A binder for FAD assembly factor SdhE, from Gammaproteobacteria, faced three kinds of chemistry within one site: a helix and loop rich in arginine, a neighboring cluster of carboxylates, and exposed nonpolar side chains among the charges. A 94-residue minibinder lay across this surface on two of its helices.

Target sequence: MSDIGAIELKRLRWRCRRGMRELDQLMERFLDRAFAAASDEDRALFLKVLDTEDDILWRWCMGRERPEDPALAGFVDRLLSLPP

Starting binder sequence: PPLTLAQYLLEDFRDFRERFRRRRPEIRRNLMLFRTAARHFHNFLLSFHEFAPDSEEAQAVADRLAAMADGDVDGLFAAMDDFLAVLRDYVRDN

The predicted pose of the binder on its target:
């Protein structure tokens, strides 16, 4: 997982782009700063975030709802803790 | 074998459209969800523009989306269907 290809990275970047400025910035921040050094588990959790519907992601990021999966909930907390 | 970027974009857009299609009754009664779908769709069009900046067909879809009235759910899905066809043609031809 440490050798992500240019195609896969490009795909991940457009998958971050939901058209919601604050959400897009949050996800692109993780991709730019943390993804390359992330554990296989955190990379998989990020992929689950990217595979989540936009309105659900928004509610998680605004603190109005938590993921049911505790691992995913913990990951979302870590994602939100990344400095701007 | 790995897919091309265009094949991945087609796969991802098809999945996106299907997920919102299943929620069509909800989108009809929830303007915020309509706007969410439209914004995300716009970003698929932007992503395709990076591959095919000369596509007049994709630009026509983007122009329709930009001019679309809020809550025009039928128009939104018609535009998505047209973009799906543009993507399928692009993948076939490239």

Every structure and every effect on binding described here was computed, not measured. Each mutant was built from the baseline, the best design up to that point, and compared with it.

Bearing the Y8M mutation, the binder was predicted to bind far less strongly. Y8, in the binder's first helix, had rested against target I7 and R11, whereas the mutant could not be placed reliably on the target. A flexible methionine was probably a poor substitute for a broad, rigid ring.

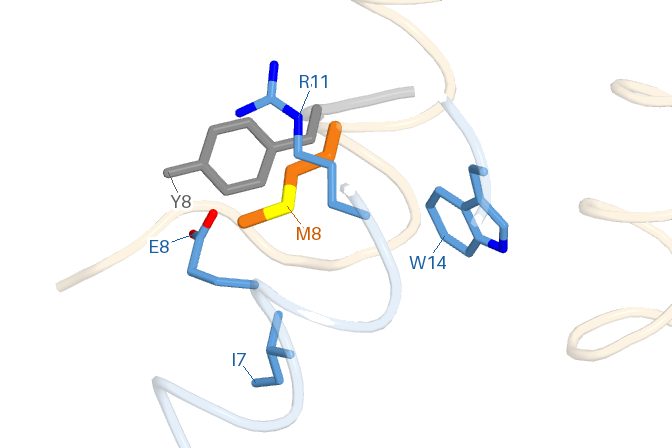
Y8M beside target I7, E8, R11 and W14, with the old side chain gray, the new one orange and target residues blue. Throughout, dashed lines are the polar contacts of just the one model drawn; the text goes by what most predictions agree on, which may be fewer bonds.

Adding L9E to the binder made predicted binding much weaker. L9, also in the first helix, had packed against target W14, and with glutamate there the model found no convincing complex. The likely cost was pressing a charge against a largely nonpolar indole ring.

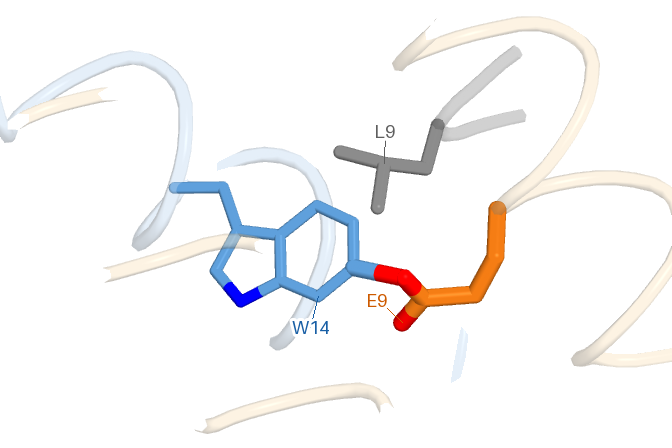
L9E beside target W14.

Y8D rendered the binder far less potent at binding in the model. With the tyrosine that covered target I7 and R11 gone, the binding mode became uncertain. Aspartate could in principle pair with arginine, but it is short and a poor helix former, and apparently could not replace the ring's packing.

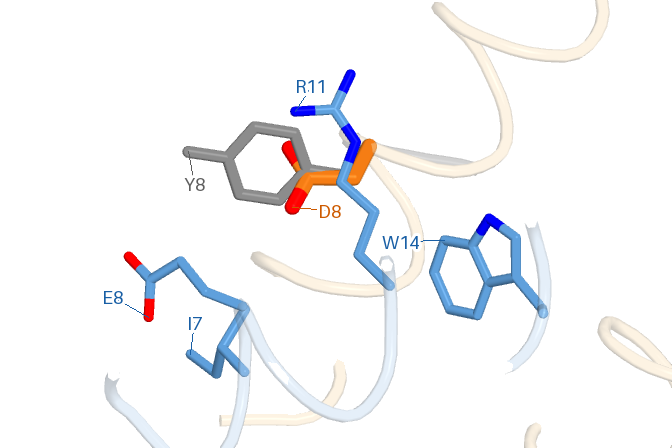
Y8D laid onto the baseline pose, with target I7, E8, R11 and W14.

Taken on its own, E50L appeared to disfavor computed binding heavily. E50, in the binder's second helix, had formed salt bridges with target K10 and R17, and the leucine mutant gave no trustworthy arrangement. This basic corner seemed to need a countercharge that leucine could not supply.

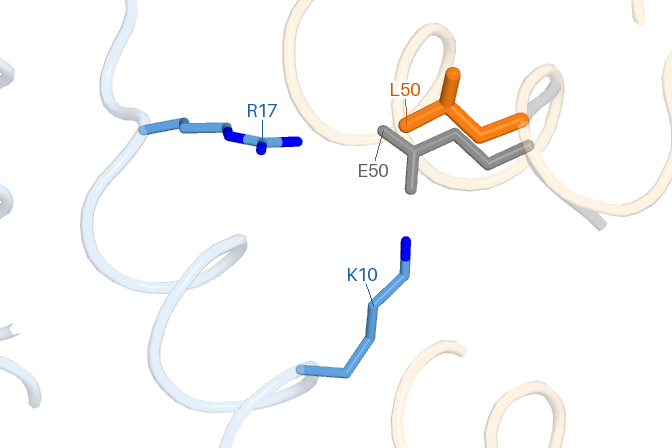
E50L laid onto the baseline pose, with target K10 and R17.

With F20K, the binder was predicted to bind more strongly, and this mutant became the baseline. F20, in the first helix, had only grazed target D54, while lysine formed a salt bridge with target E53. The gain could have come from that pairing or simply from removing an aromatic ring from the edge of the acidic cluster.

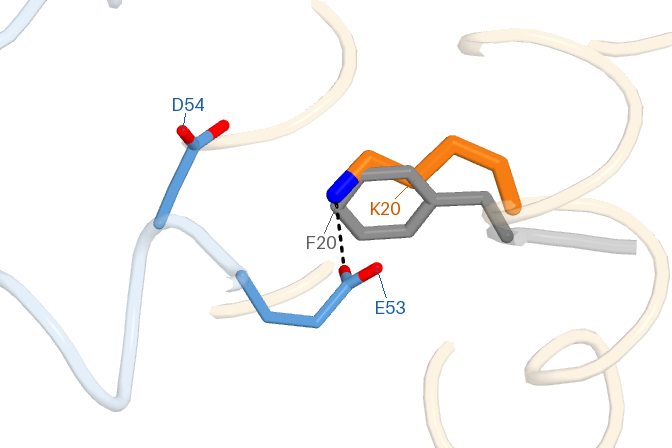
F20K beside target E53 and D54.

Adding K20R left expected binding about the same, so lysine stayed. Arginine exchanged the salt bridge with target E53 for one with D54. Elsewhere, binder D15 approached the like charge of target D51, binder D12 lost a hydrogen bond to target W14, and binder R23 stopped packing against target E53. The choice of acidic partner seemed to matter little.

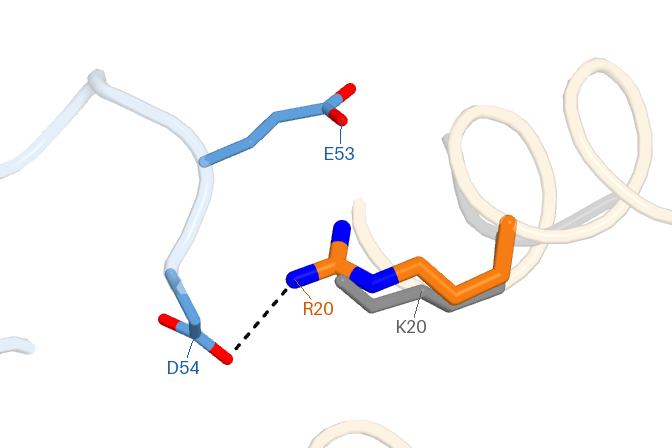
K20R beside target E53 and D54.

L33D rendered the modelled binder less potent. L33, in the second helix, had lain against target D55, which the aspartate scarcely reached. Lost packing and a negative charge brought toward an acidic surface were both plausible causes.

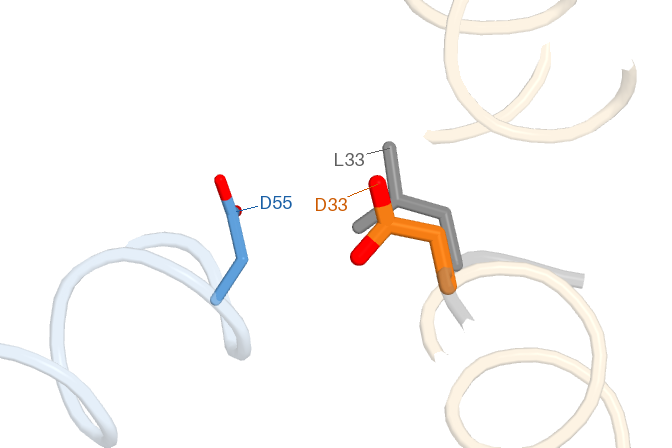
L33D beside target D55.

By itself, R23H appeared to weaken predicted binding greatly. R23, in the first helix, had formed salt bridges with target E53 and D55, but histidine kept only the packing against E53. A few new contacts arose elsewhere, while binder D12 and R19 each lost a hydrogen bond. Shorter and mostly uncharged, histidine was presumably unable to serve both carboxylates.

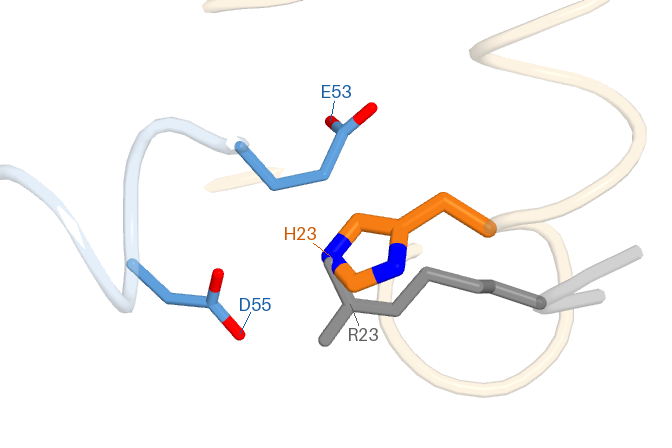
R23H beside target E53 and D55.

Carrying H40N, the binder was expected to bind far less strongly. H40, in the second helix, had packed against target R18 and D54, hydrogen-bonded to D54, and made a backbone-to-backbone hydrogen bond with R18. The mutant had no dependable docked position. Asparagine can also form hydrogen bonds, so the ring's shape and reach probably mattered.

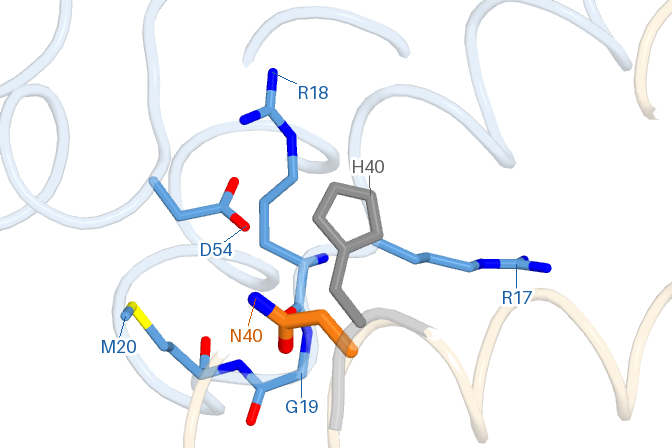
H40N laid onto the baseline pose, with target R17, R18, G19, M20 and D54.

Introducing R19N made computed binding much weaker. From the first helix, R19 had held target D51 through a salt bridge and a hydrogen bond to its backbone. Asparagine hydrogen-bonded to target E53 instead, and the binder also lost the K20 salt bridge and the H40 backbone hydrogen bond. The long, charged arginine may therefore have helped to seat both helices.

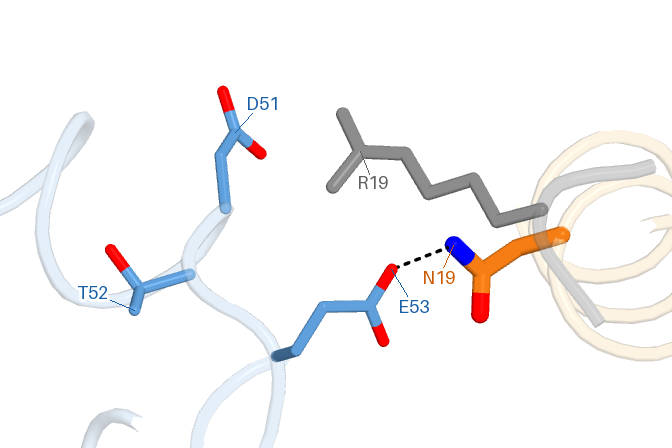
R19N beside target D51, T52 and E53.

R23P rendered the binder far less potent by prediction. The arginine that bridged target E53 and D55 was gone, and no credible complex emerged. Proline lacks a backbone amide hydrogen, so it may also have distorted the first helix.

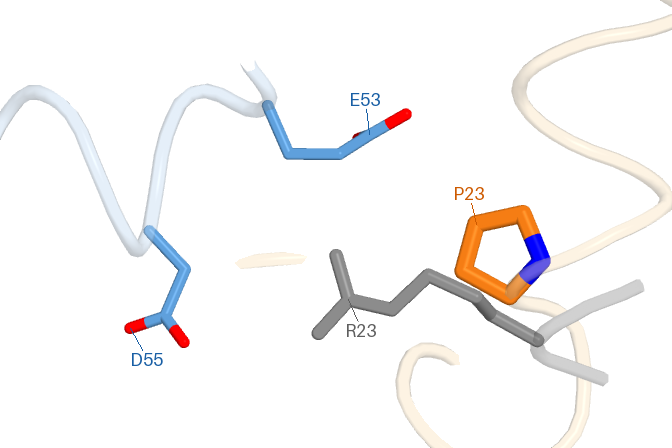
R23P beside target E53 and D55.

Taken alone, L3P appeared to favor modelled binding, and it joined F20K in the baseline. In the loop before the first helix, leucine and proline alike only brushed target I7. Binder D15 moved near target D51, and binder R23 lost its packing against target E53. These contacts did not explain the gain, although proline may have stiffened the loop.

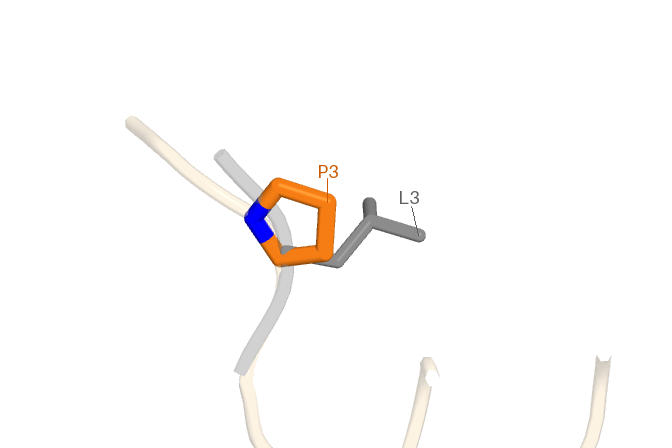
L3P, with no target residue close enough to be drawn.

Bearing S47Y, the binder was predicted to bind less strongly. S47, in the second helix, had touched target W14, and tyrosine reached both W14 and R17. However, binder H40 lost its backbone hydrogen bond to target R18, binder D12 left target R15, and binder N43 traded packing against target R17 for a hydrogen bond to its backbone. The bulky ring seemed to gain contact by unsettling its neighbors.

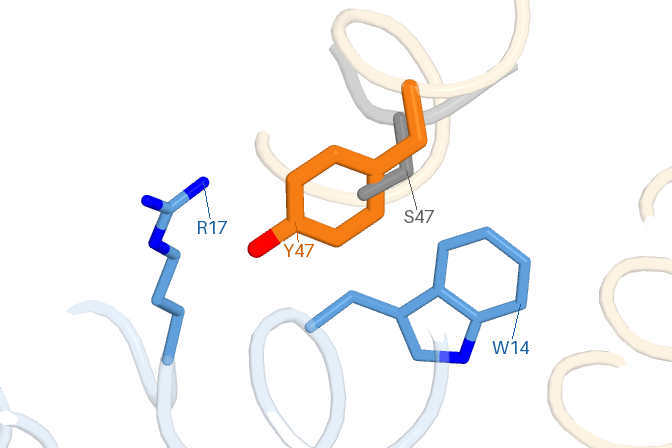
S47Y beside target W14 and R17.

Adding K20M made little difference to predicted binding, and lysine was retained. Methionine hardly met target E53, so that salt bridge vanished. Target D51 lost both its salt bridge with binder R19 and its unfavorable proximity to binder D15. Since a neutral chain did about as well as lysine, the earlier gain at this position probably owed more to removing phenylalanine than to adding charge.

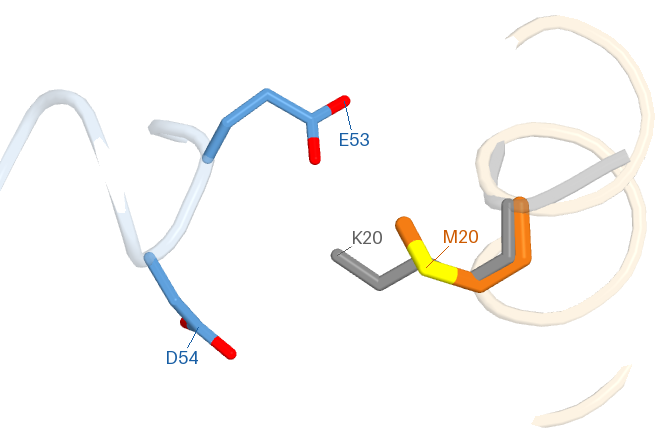
K20M beside target E53 and D54.

T36M rendered the binder more potent in the model and was carried into the baseline. T36, in the second helix, had packed against target M20 and D54. Methionine kept both contacts and extended to target D55 and W58. Its longer, flexible, nonpolar chain likely filled space that threonine could not reach.

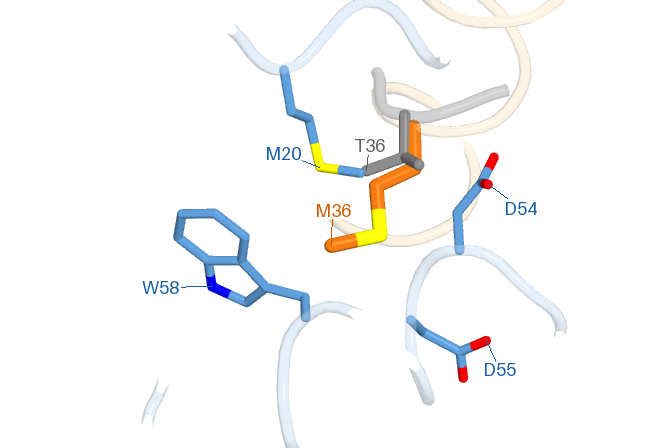
T36M beside target M20, D54, D55 and W58.

On its own, L9F appeared roughly neutral for computed binding, so leucine remained. Phenylalanine still lay against target W14. Binder Y8 and D12 gained contacts, while binder S47 and E50 lost some, including the E50 salt bridge with target K10. The tryptophan seemed to accept either hydrophobic partner.

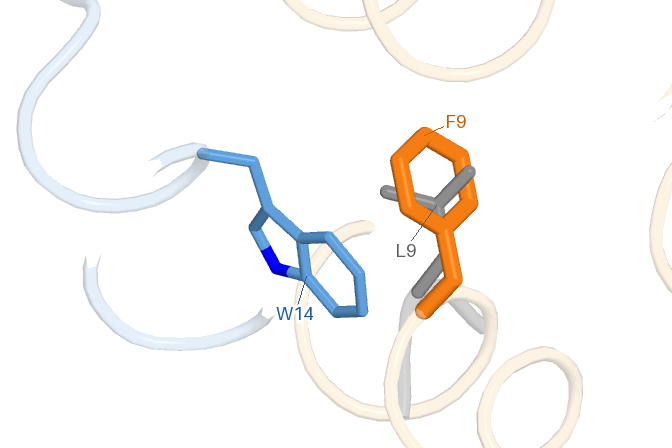
L9F beside target W14.

With L9P, the binder was expected to bind far less strongly. The leucine that covered target W14 was lost, and the model could not settle on a binding mode. Proline probably both reduced the nonpolar contact and disrupted the first helix.

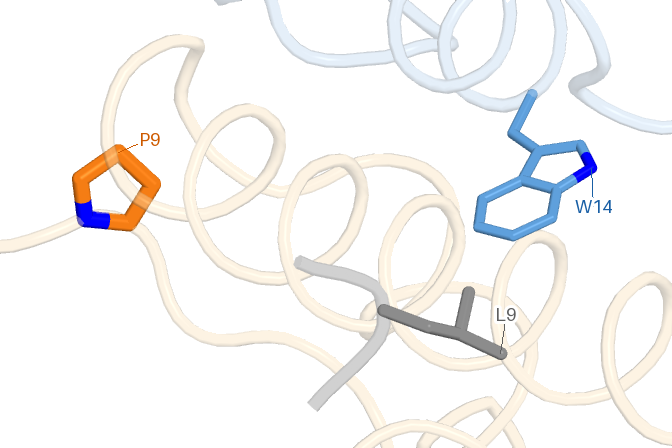
L9P laid onto the baseline pose, with target W14.

The best design overall was L3P+F20K+T36M. It was predicted to bind far better than the starting binder, with a confidently modelled interface.

Final binder sequence: PPPTLAQYLLEDFRDFRERKRRRRPEIRRNLMLFRMAARHFHNFLLSFHEFAPDSEEAQAVADRLAAMADGDVDGLFAAMDDFLAVLRDYVRDN

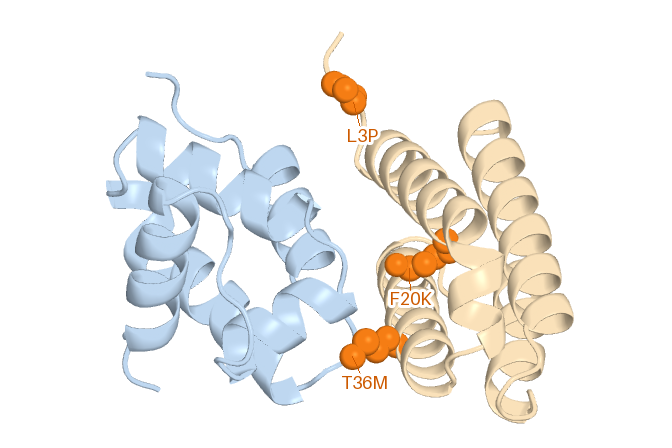
The final complex, with the target pale blue, the binder pale orange and the side chains that differ from the start as orange spheres.

Along the target's basic helix and loop, the predictions favored a binder with tyrosine at position 8, leucine or phenylalanine at 9 against target W14, and glutamate at 50 between target K10 and R17. At the acidic cluster they favored arginines at binder positions 19 and 23, histidine at 40, leucine at 33, and a methionine at 36 long enough to reach target W58. Binder position 20 did about equally well with lysine, arginine or methionine, and proline was preferred to leucine at loop position 3. The predictions disfavored phenylalanine at 20, a bulky ring at 47, acidic residues at the packing positions 8, 9 and 33, shorter neutral replacements for the arginines at 19 and 23, and proline at the first helix's contact positions.